User: The target is a DUF3310 domain-containing protein: MTDNVNHPDHYTQAGIECIDAISAATINKHGIQSVCVANVIKYLWRYEKKNGLEDVKKARWYLERLVLELEAKNAFS

The starting antibody Fv is: VH: QVQLVQSGAEVKKPGASVKVSCKAFGYTFTDDYMHWVRQAPGQGLEWVGWIDPDLGLANYAQKFQGRVTMTRDTSISTAYMELSRLRSDDTAVYYCARPYYPHLGMDIWGQGTMVTVSS VL: DIQMTQSPSSVSASVGDRVTIACRASESIYNDLNWYQQRPGKAPQLLIYAADKLESGVPSRFSGSGSGTDFTLTINSLQPEDFATYYCQQEYDLPFTFGGGTKLEIK

This is the structural model for those sequences.
Amino acid sequence: MTDNVNHPDHYTQAGIECIDAISAATINKHGIQSVCVANVIKYLWRYEKKNGLEDVKKARWYLERLVLELEAKNAFS
Amino acid sequence: QVQLVQSGAEVKKPGASVKVSCKAFGYTFTDDYMHWVRQAPGQGLEWVGWIDPDLGLANYAQKFQGRVTMTRDTSISTAYMELSRLRSDDTAVYYCARPYYPHLGMDIWGQGTMVTVSS
Amino acid sequence: DIQMTQSPSSVSASVGDRVTIACRASESIYNDLNWYQQRPGKAPQLLIYAADKLESGVPSRFSGSGSGTDFTLTINSLQPEDFATYYCQQEYDLPFTFGGGTKLEIK
Repeated sequence: MTDNVNHPDHYTQAGIECIDAISAATINKHGIQSVCVANVIKYLWRYEKKNGLEDVKKARWYLERLVLELEAKNAFS
Repeated sequence: QVQLVQSGAEVKKPGASVKVSCKAFGYTFTDDYMHWVRQAPGQGLEWVGWIDPDLGLANYAQKFQGRVTMTRDTSISTAYMELSRLRSDDTAVYYCARPYYPHLGMDIWGQGTMVTVSS
Repeated sequence: DIQMTQSPSSVSASVGDRVTIACRASESIYNDLNWYQQRPGKAPQLLIYAADKLESGVPSRFSGSGSGTDFTLTINSLQPEDFATYYCQQEYDLPFTFGGGTKLEIK
């Protein structure tokens, strides 16, 4: 039996909120790369308690998008 | 069955604020971003910003930074856009729209909310 | 901001004609380009995403092509309901900017 006493949302685990992890991971990122990192973290954080495989696929989409952005940057540098 | 229903038309004076609402039906509101796009009479489309309704995080076009605030209330599946210090060139139809995987393009649009700013 | 330039700004054509609309980005956006149709008095509708992929329910007479900075929307065999304004929009980076639009008038 799980203890569901007032966890604030599916974004709190081990005393850390998802938004704090996102903040830390994106602190010096801007634009679409920041959006991609944020969404990868979000969807991997929540999938078991929300949309399962669909969330993992969304995380994959954002990760692949980030790869393309970085490959594009290297191609011009 | 999926639809976005926006609040009614507003008439405002310069210097005032307006808050437009966008209520989501037929899908899980927190699954996708919500875009806000405006269109001045006889003009093209202009992206204002978007919000992640799950986390409440928003990004705004630089032109609106400092004047626009996007929020949401997940308990009623509603997104909000508030624009302050209105001026006559803010007169436009304001749309909410959502993207759908596997793209960020706006596949479902609200009906639009006309905001008229006149003295 | 990535600037999106559409041409022509307007075009007149007859039912049955083939029309092409151009969109140019100020820097490479790869294939991160969407096309929208807006009929008078209506909200826009998504036609094409990822430069060349048709959104569900869009007639096959619409097609998109291009990558990098130069993109084209093609409408084969124009129908009366295709009278509208067409917008391109990049989703490569924030802010997600639109082109200025192309108004298609059917004779």

Advisor: Every structure and binding outcome here is computed, and none is measured.

User: Numbering each chain sequentially, with H: and L: for the heavy and light chains and no prefix for the target, do H:Asp54 to Ile and H:Leu55 to Ile make the predicted association less stable?

Advisor: Yes, predicted stability falls. In CDR-H2, H:Asp54 hydrogen-bonds to Tyr11 and forms salt bridges with Arg46 and Lys50, whereas isoleucine only rests against Lys42. Position H:55 trades Tyr11 and Lys42 for Ile19. Losing an acid beside this basic patch plausibly contributes. The starting design remains the incumbent.

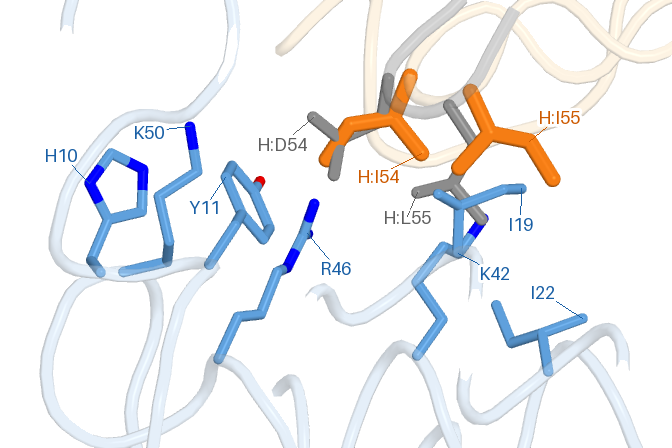
H:Asp54 to Ile and H:Leu55 to Ile near Tyr11, Ile19, Lys42, Arg46 and Lys50, with old side chains gray, new ones orange and target residues blue. Each close-up shows one of several predicted models, with close polar atoms joined by dashes; the discussion ignores those that don't recur across predictions.

User: Is the L:Tyr92 to His candidate expected to keep, gain or lose binding?

Advisor: It is expected to gain binding, and becomes the incumbent. The CDR-L3 tyrosine only grazes Ile32 and Glu69, while histidine hydrogen-bonds to Glu69, and L:Asp32 no longer sits near that like charge. The smaller ring may fit this polar spot better.

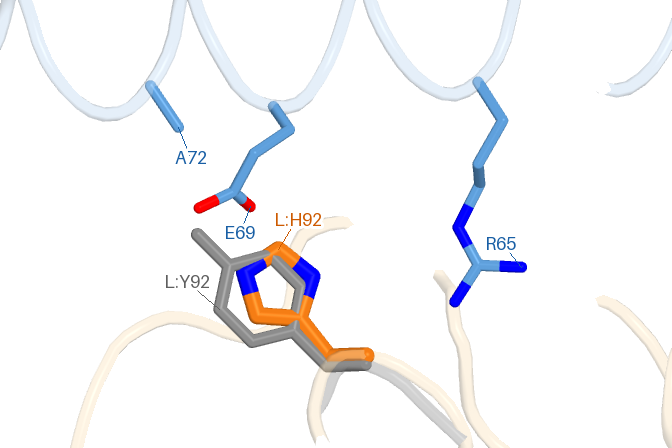
L:Tyr92 to His beside Arg65, Glu69 and Ala72.

User: Would H:Thr30 to Lys with H:Pro102 to Val hurt modelled binding?

Advisor: Yes, the pair is predicted to hurt. In CDR-H1, a hydrogen bond to Lys50 gives way to a nearby positive charge, probably a repulsive one. In CDR-H3, valine touches Trp61 and Tyr62 but lacks proline's backbone hydrogen bond to Trp61.

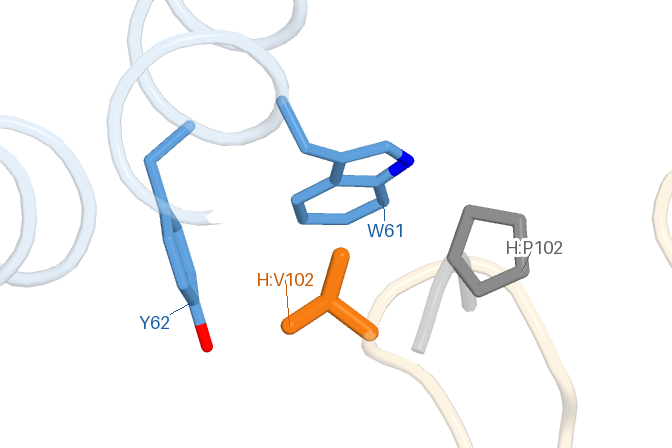
H:Pro102 to Val beside Trp61 and Tyr62.

User: Do H:Leu104 to Gly and L:Phe96 to Arg leave predicted affinity intact?

Advisor: No, predicted affinity drops sharply. In the incumbent, H:Leu104 lies against Trp61 and L:Phe96 has no lasting target contact. The candidate cannot be placed reliably, so its contacts are unknown. Removing these hydrophobic side chains may unsettle the CDR3 loops.

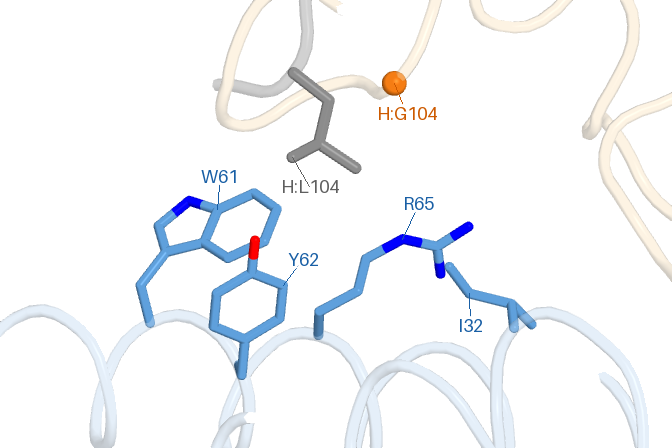
H:Leu104 to Gly with Ile32, Trp61, Tyr62 and Arg65.

User: Is it true that L:Glu91 to Asp and L:Asp93 to Leu would leave computed binding unaffected?

Advisor: No, computed binding falls steeply. L:Glu91 forms a salt bridge and a backbone hydrogen bond with Arg65, and L:Asp93 hydrogen-bonds to the Ile32 backbone. No trustworthy pose emerges afterward, but a shorter acid may miss Arg65, and leucine's side chain cannot hydrogen-bond.

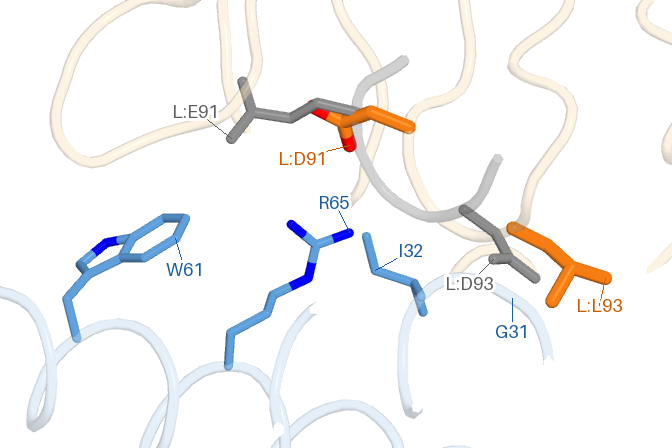
L:Glu91 to Asp and L:Asp93 to Leu with Gly31, Ile32, Trp61 and Arg65.

User: Do H:Asp32 to Trp and H:Asp54 to Tyr make the modelled association less stable?

Advisor: Yes, it is predicted to weaken. The acids lose their salt bridges to Lys58 and Arg46, respectively. Tryptophan finds no steady partner, while tyrosine nestles against His10, Tyr11, Lys42 and Arg46. That packing apparently cannot replace the charge pairing.

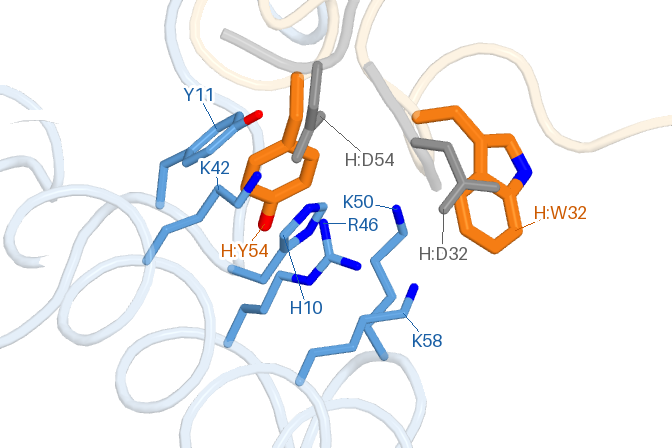
H:Asp32 to Trp and H:Asp54 to Tyr near Tyr11, Lys42, Arg46 and Lys58.

User: Should I expect H:Pro99 to Ala with H:Tyr101 to Trp to keep, gain or lose binding?

Advisor: Expect a gain, and both replacements carry forward. Position H:99 makes no consistent contact either way. H:Trp101 gives up tyrosine's hydrogen bond to the Lys57 backbone but extends its packing from Lys58 and Trp61 to Lys57 and Tyr62. The broader ring plausibly suits these aromatics and lysine stems, though alanine may also contribute.

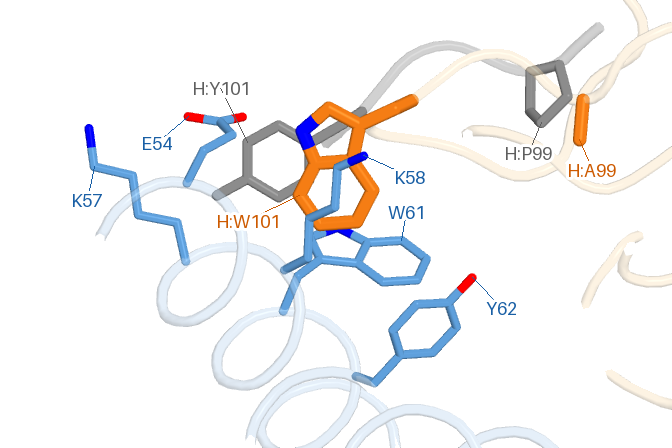
H:Pro99 to Ala and H:Tyr101 to Trp with Lys57, Lys58, Trp61 and Tyr62.

User: Would H:Pro102 to His with L:Glu91 to Tyr hurt the binder's predicted grip?

Advisor: Yes, it is predicted to loosen. Histidine keeps the backbone hydrogen bond to Trp61, but L:Tyr91 loses glutamate's backbone bond to Arg65 and merely brushes it. That loss may outweigh a regained bond between H:Thr30 and Lys50.

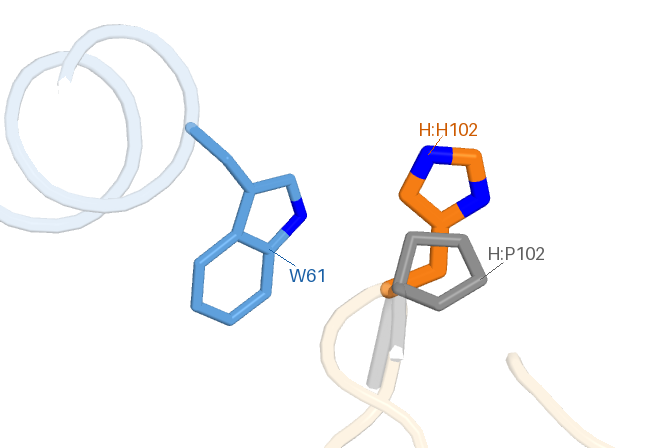
H:Pro102 to His beside Trp61.

User: Do H:Pro53 to Val and H:Trp101 to Tyr leave computed affinity intact?

Advisor: No, computed affinity drops. Neither residue at H:53 engages the target steadily, and tyrosine covers Lys58 and Trp61 without tryptophan's reach to Lys57 and Tyr62. H:Asp54 also loses Tyr11 and its Lys42 salt bridge, so the smaller ring or a shifted CDR-H2 could be responsible.

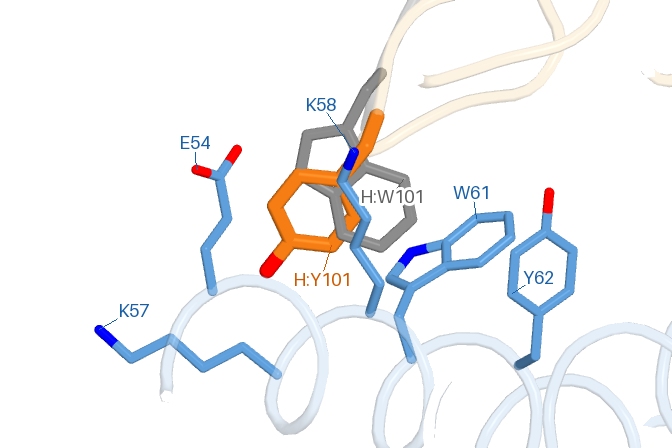
H:Trp101 to Tyr beside Lys57, Lys58, Trp61 and Tyr62.

User: Is it true that H:Pro102 to Gln and L:Tyr30 to Leu would leave predicted binding unaffected?

Advisor: No, predicted binding declines. Glutamine touches Trp61 without proline's backbone hydrogen bond. The CDR-L1 leucine keeps Ala72 and adds Lys73 and Phe76, but L:Asp93 lets go of Ile32 and L:Asp32 approaches the like-charged Glu69, which may outweigh the added packing.

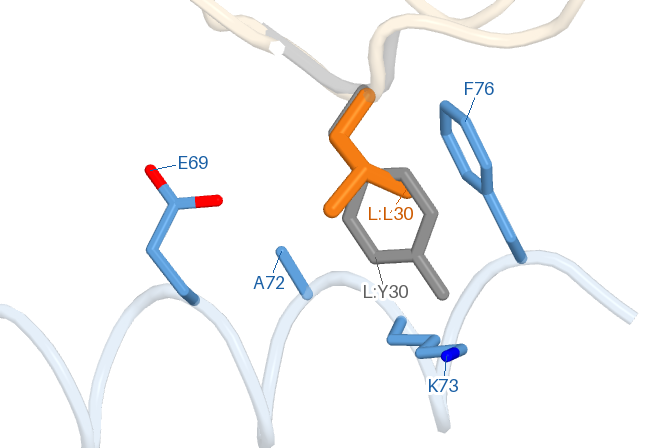
L:Tyr30 to Leu near Ala72, Lys73 and Phe76, with the old binder overlaid on the new pose.

User: Do H:Asp31 to Glu and H:His103 to Phe make the predicted association less stable?

Advisor: No, it is predicted to become more stable, giving a new incumbent. H:Asp31 only skims the target, whereas glutamate forms salt bridges with Arg46, Lys50 and Lys58. Phenylalanine packs against Ile32 and Trp61, where histidine just grazes Trp61. Longer reach and a more hydrophobic ring may both help.

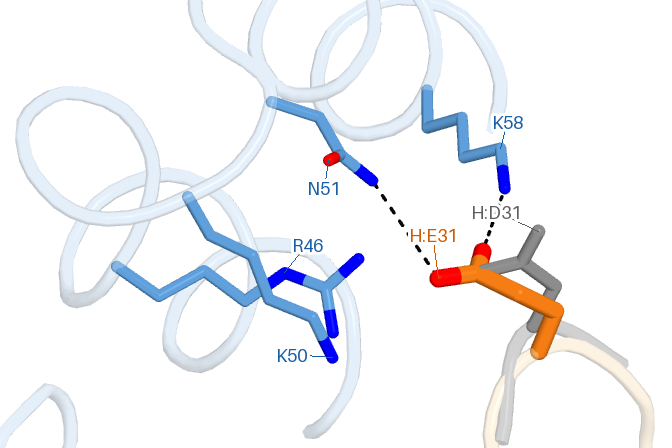
H:Asp31 to Glu among Arg46, Lys50, Asn51 and Lys58.

User: Is L:Asp93 to Thr expected to keep, gain or lose binding?

Advisor: It is expected to lose a great deal. Aspartate rests on Ile32 and hydrogen-bonds to its backbone, while threonine hardly reaches it. H:Pro102 also loses its packing on Trp61, and L:His92 a hydrogen bond to Arg65. Aspartate seems to anchor this region despite the nearby negative Glu69.

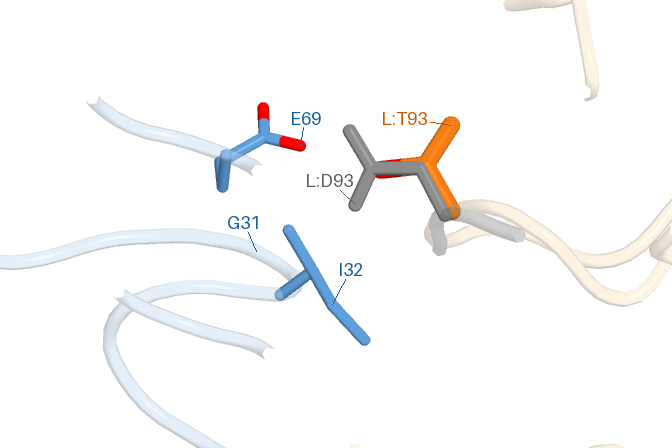
L:Asp93 to Thr near Gly31, Ile32 and Glu69.

User: Would H:Ala99 to Thr with H:Tyr100 to Glu hurt modelled binding?

Advisor: No, the pair is actually predicted to help, and joins the incumbent. Neither CDR-H3 position holds a target contact before or after, and elsewhere H:Thr74 loses Asn6 and H:Phe103 loses Ile32. The contacts do not explain this gain.

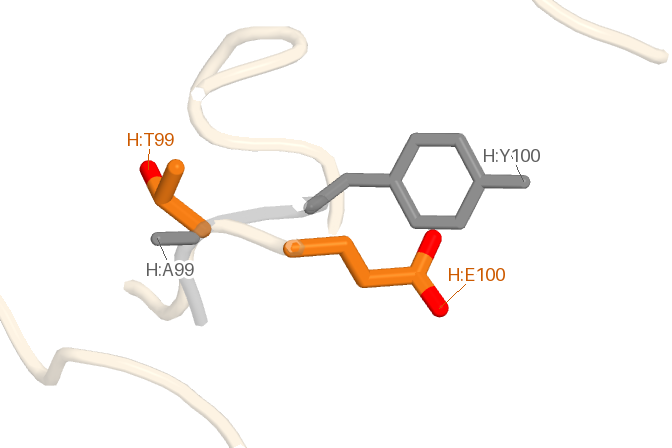
H:Ala99 to Thr and H:Tyr100 to Glu, with no target residue near enough to draw.

User: Do H:Trp101 to His and L:His92 to Tyr leave predicted affinity intact?

Advisor: No, predicted affinity plunges. H:His101 loses tryptophan's packing against Lys58, Trp61 and Tyr62. L:Tyr92 keeps the backbone hydrogen bond to Arg65 and bonds to Glu69, but neighboring L:Leu94 leaves Ile32 and Val35. Lost packing at either site could account for it.

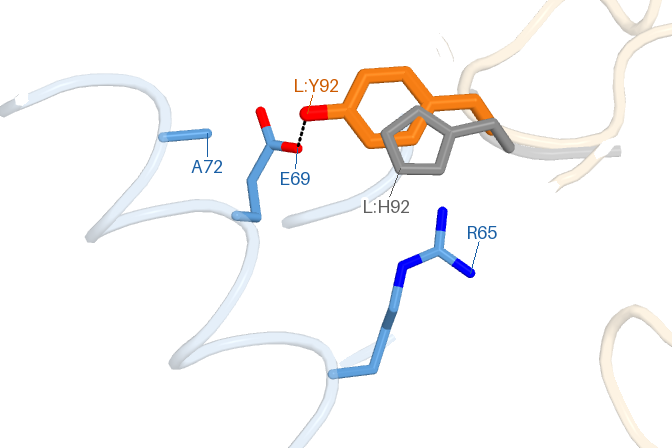
L:His92 to Tyr beside Arg65, Glu69 and Ala72.

User: Is it true that L:Leu94 to Ser would leave computed binding unaffected?

Advisor: No, computed binding is far weaker. Leucine covers Gly31, Ile32 and Val35, while serine only brushes Gly31 and Ile32. It is probably too small and polar for this hydrophobic patch.

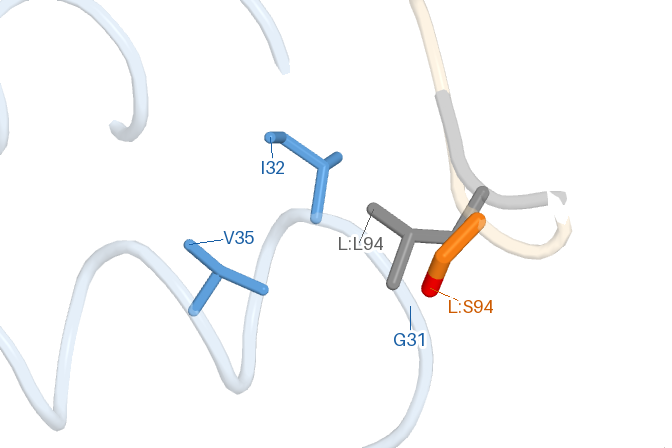
L:Leu94 to Ser beside Gly31, Ile32 and Val35.

User: Do H:Tyr33 to Leu and L:Asp93 to Ser make the modelled association less stable?

Advisor: Yes, it is predicted to be much less stable. H:Tyr33 hydrogen-bonds to Asn39, and L:Asp93 to the Ile32 backbone. The replacements may break those bonds, but the candidate has no dependable pose to confirm it.

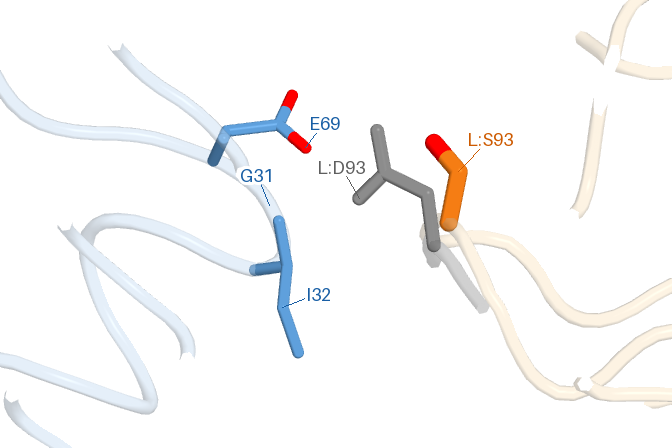
L:Asp93 to Ser near Gly31, Ile32 and Glu69, with the candidate overlaid on the incumbent's pose.

User: Which design comes out best overall?

Advisor: The last incumbent, predicted to bind far better than the start and with a confidently modelled interface. It carries H:Glu31, H:Thr99, H:Glu100, H:Trp101, H:Phe103 and L:His92: VH: QVQLVQSGAEVKKPGASVKVSCKAFGYTFTEDYMHWVRQAPGQGLEWVGWIDPDLGLANYAQKFQGRVTMTRDTSISTAYMELSRLRSDDTAVYYCARTEWPFLGMDIWGQGTMVTVSS VL: DIQMTQSPSSVSASVGDRVTIACRASESIYNDLNWYQQRPGKAPQLLIYAADKLESGVPSRFSGSGSGTDFTLTINSLQPEDFATYYCQQEHDLPFTFGGGTKLEIK

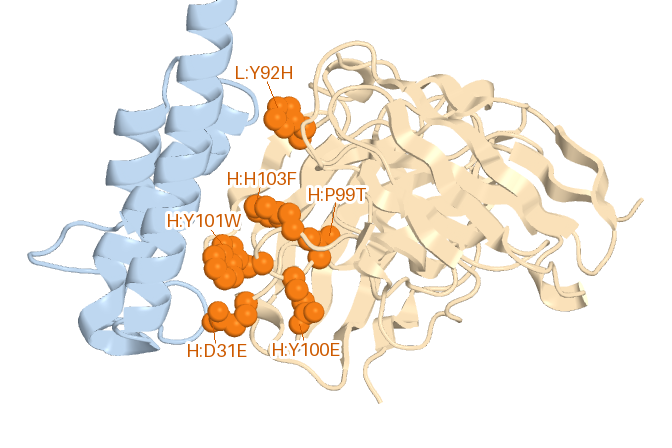
The whole final complex, with the target pale blue, the binder pale orange and side chains that differ from the start as orange spheres.

User: What does this target want from a binder?

Advisor: The predictions favor acids at H:31, H:52 and H:54, facing the basic surface of Lys42, Arg46, Lys50 and Lys58, with H:Tyr33 bonding to Asn39. Around Trp61 and Tyr62, they favor large aromatics at H:101 and H:103 flanking H:Pro102. These heavy-chain preferences rest on contacts and paired replacements, so individual contributions remain uncertain.

Single replacements give clearer support in CDR-L3: histidine at L:92 near Arg65 and Glu69, aspartate at L:93 for the Ile32 backbone, and leucine at L:94 over Ile32 and Val35. The predictions argue against adding positive charge beside the basic surface, trading its acidic partners for bulk, shrinking the hydrophobic anchors, or giving up the Ile32 backbone bond.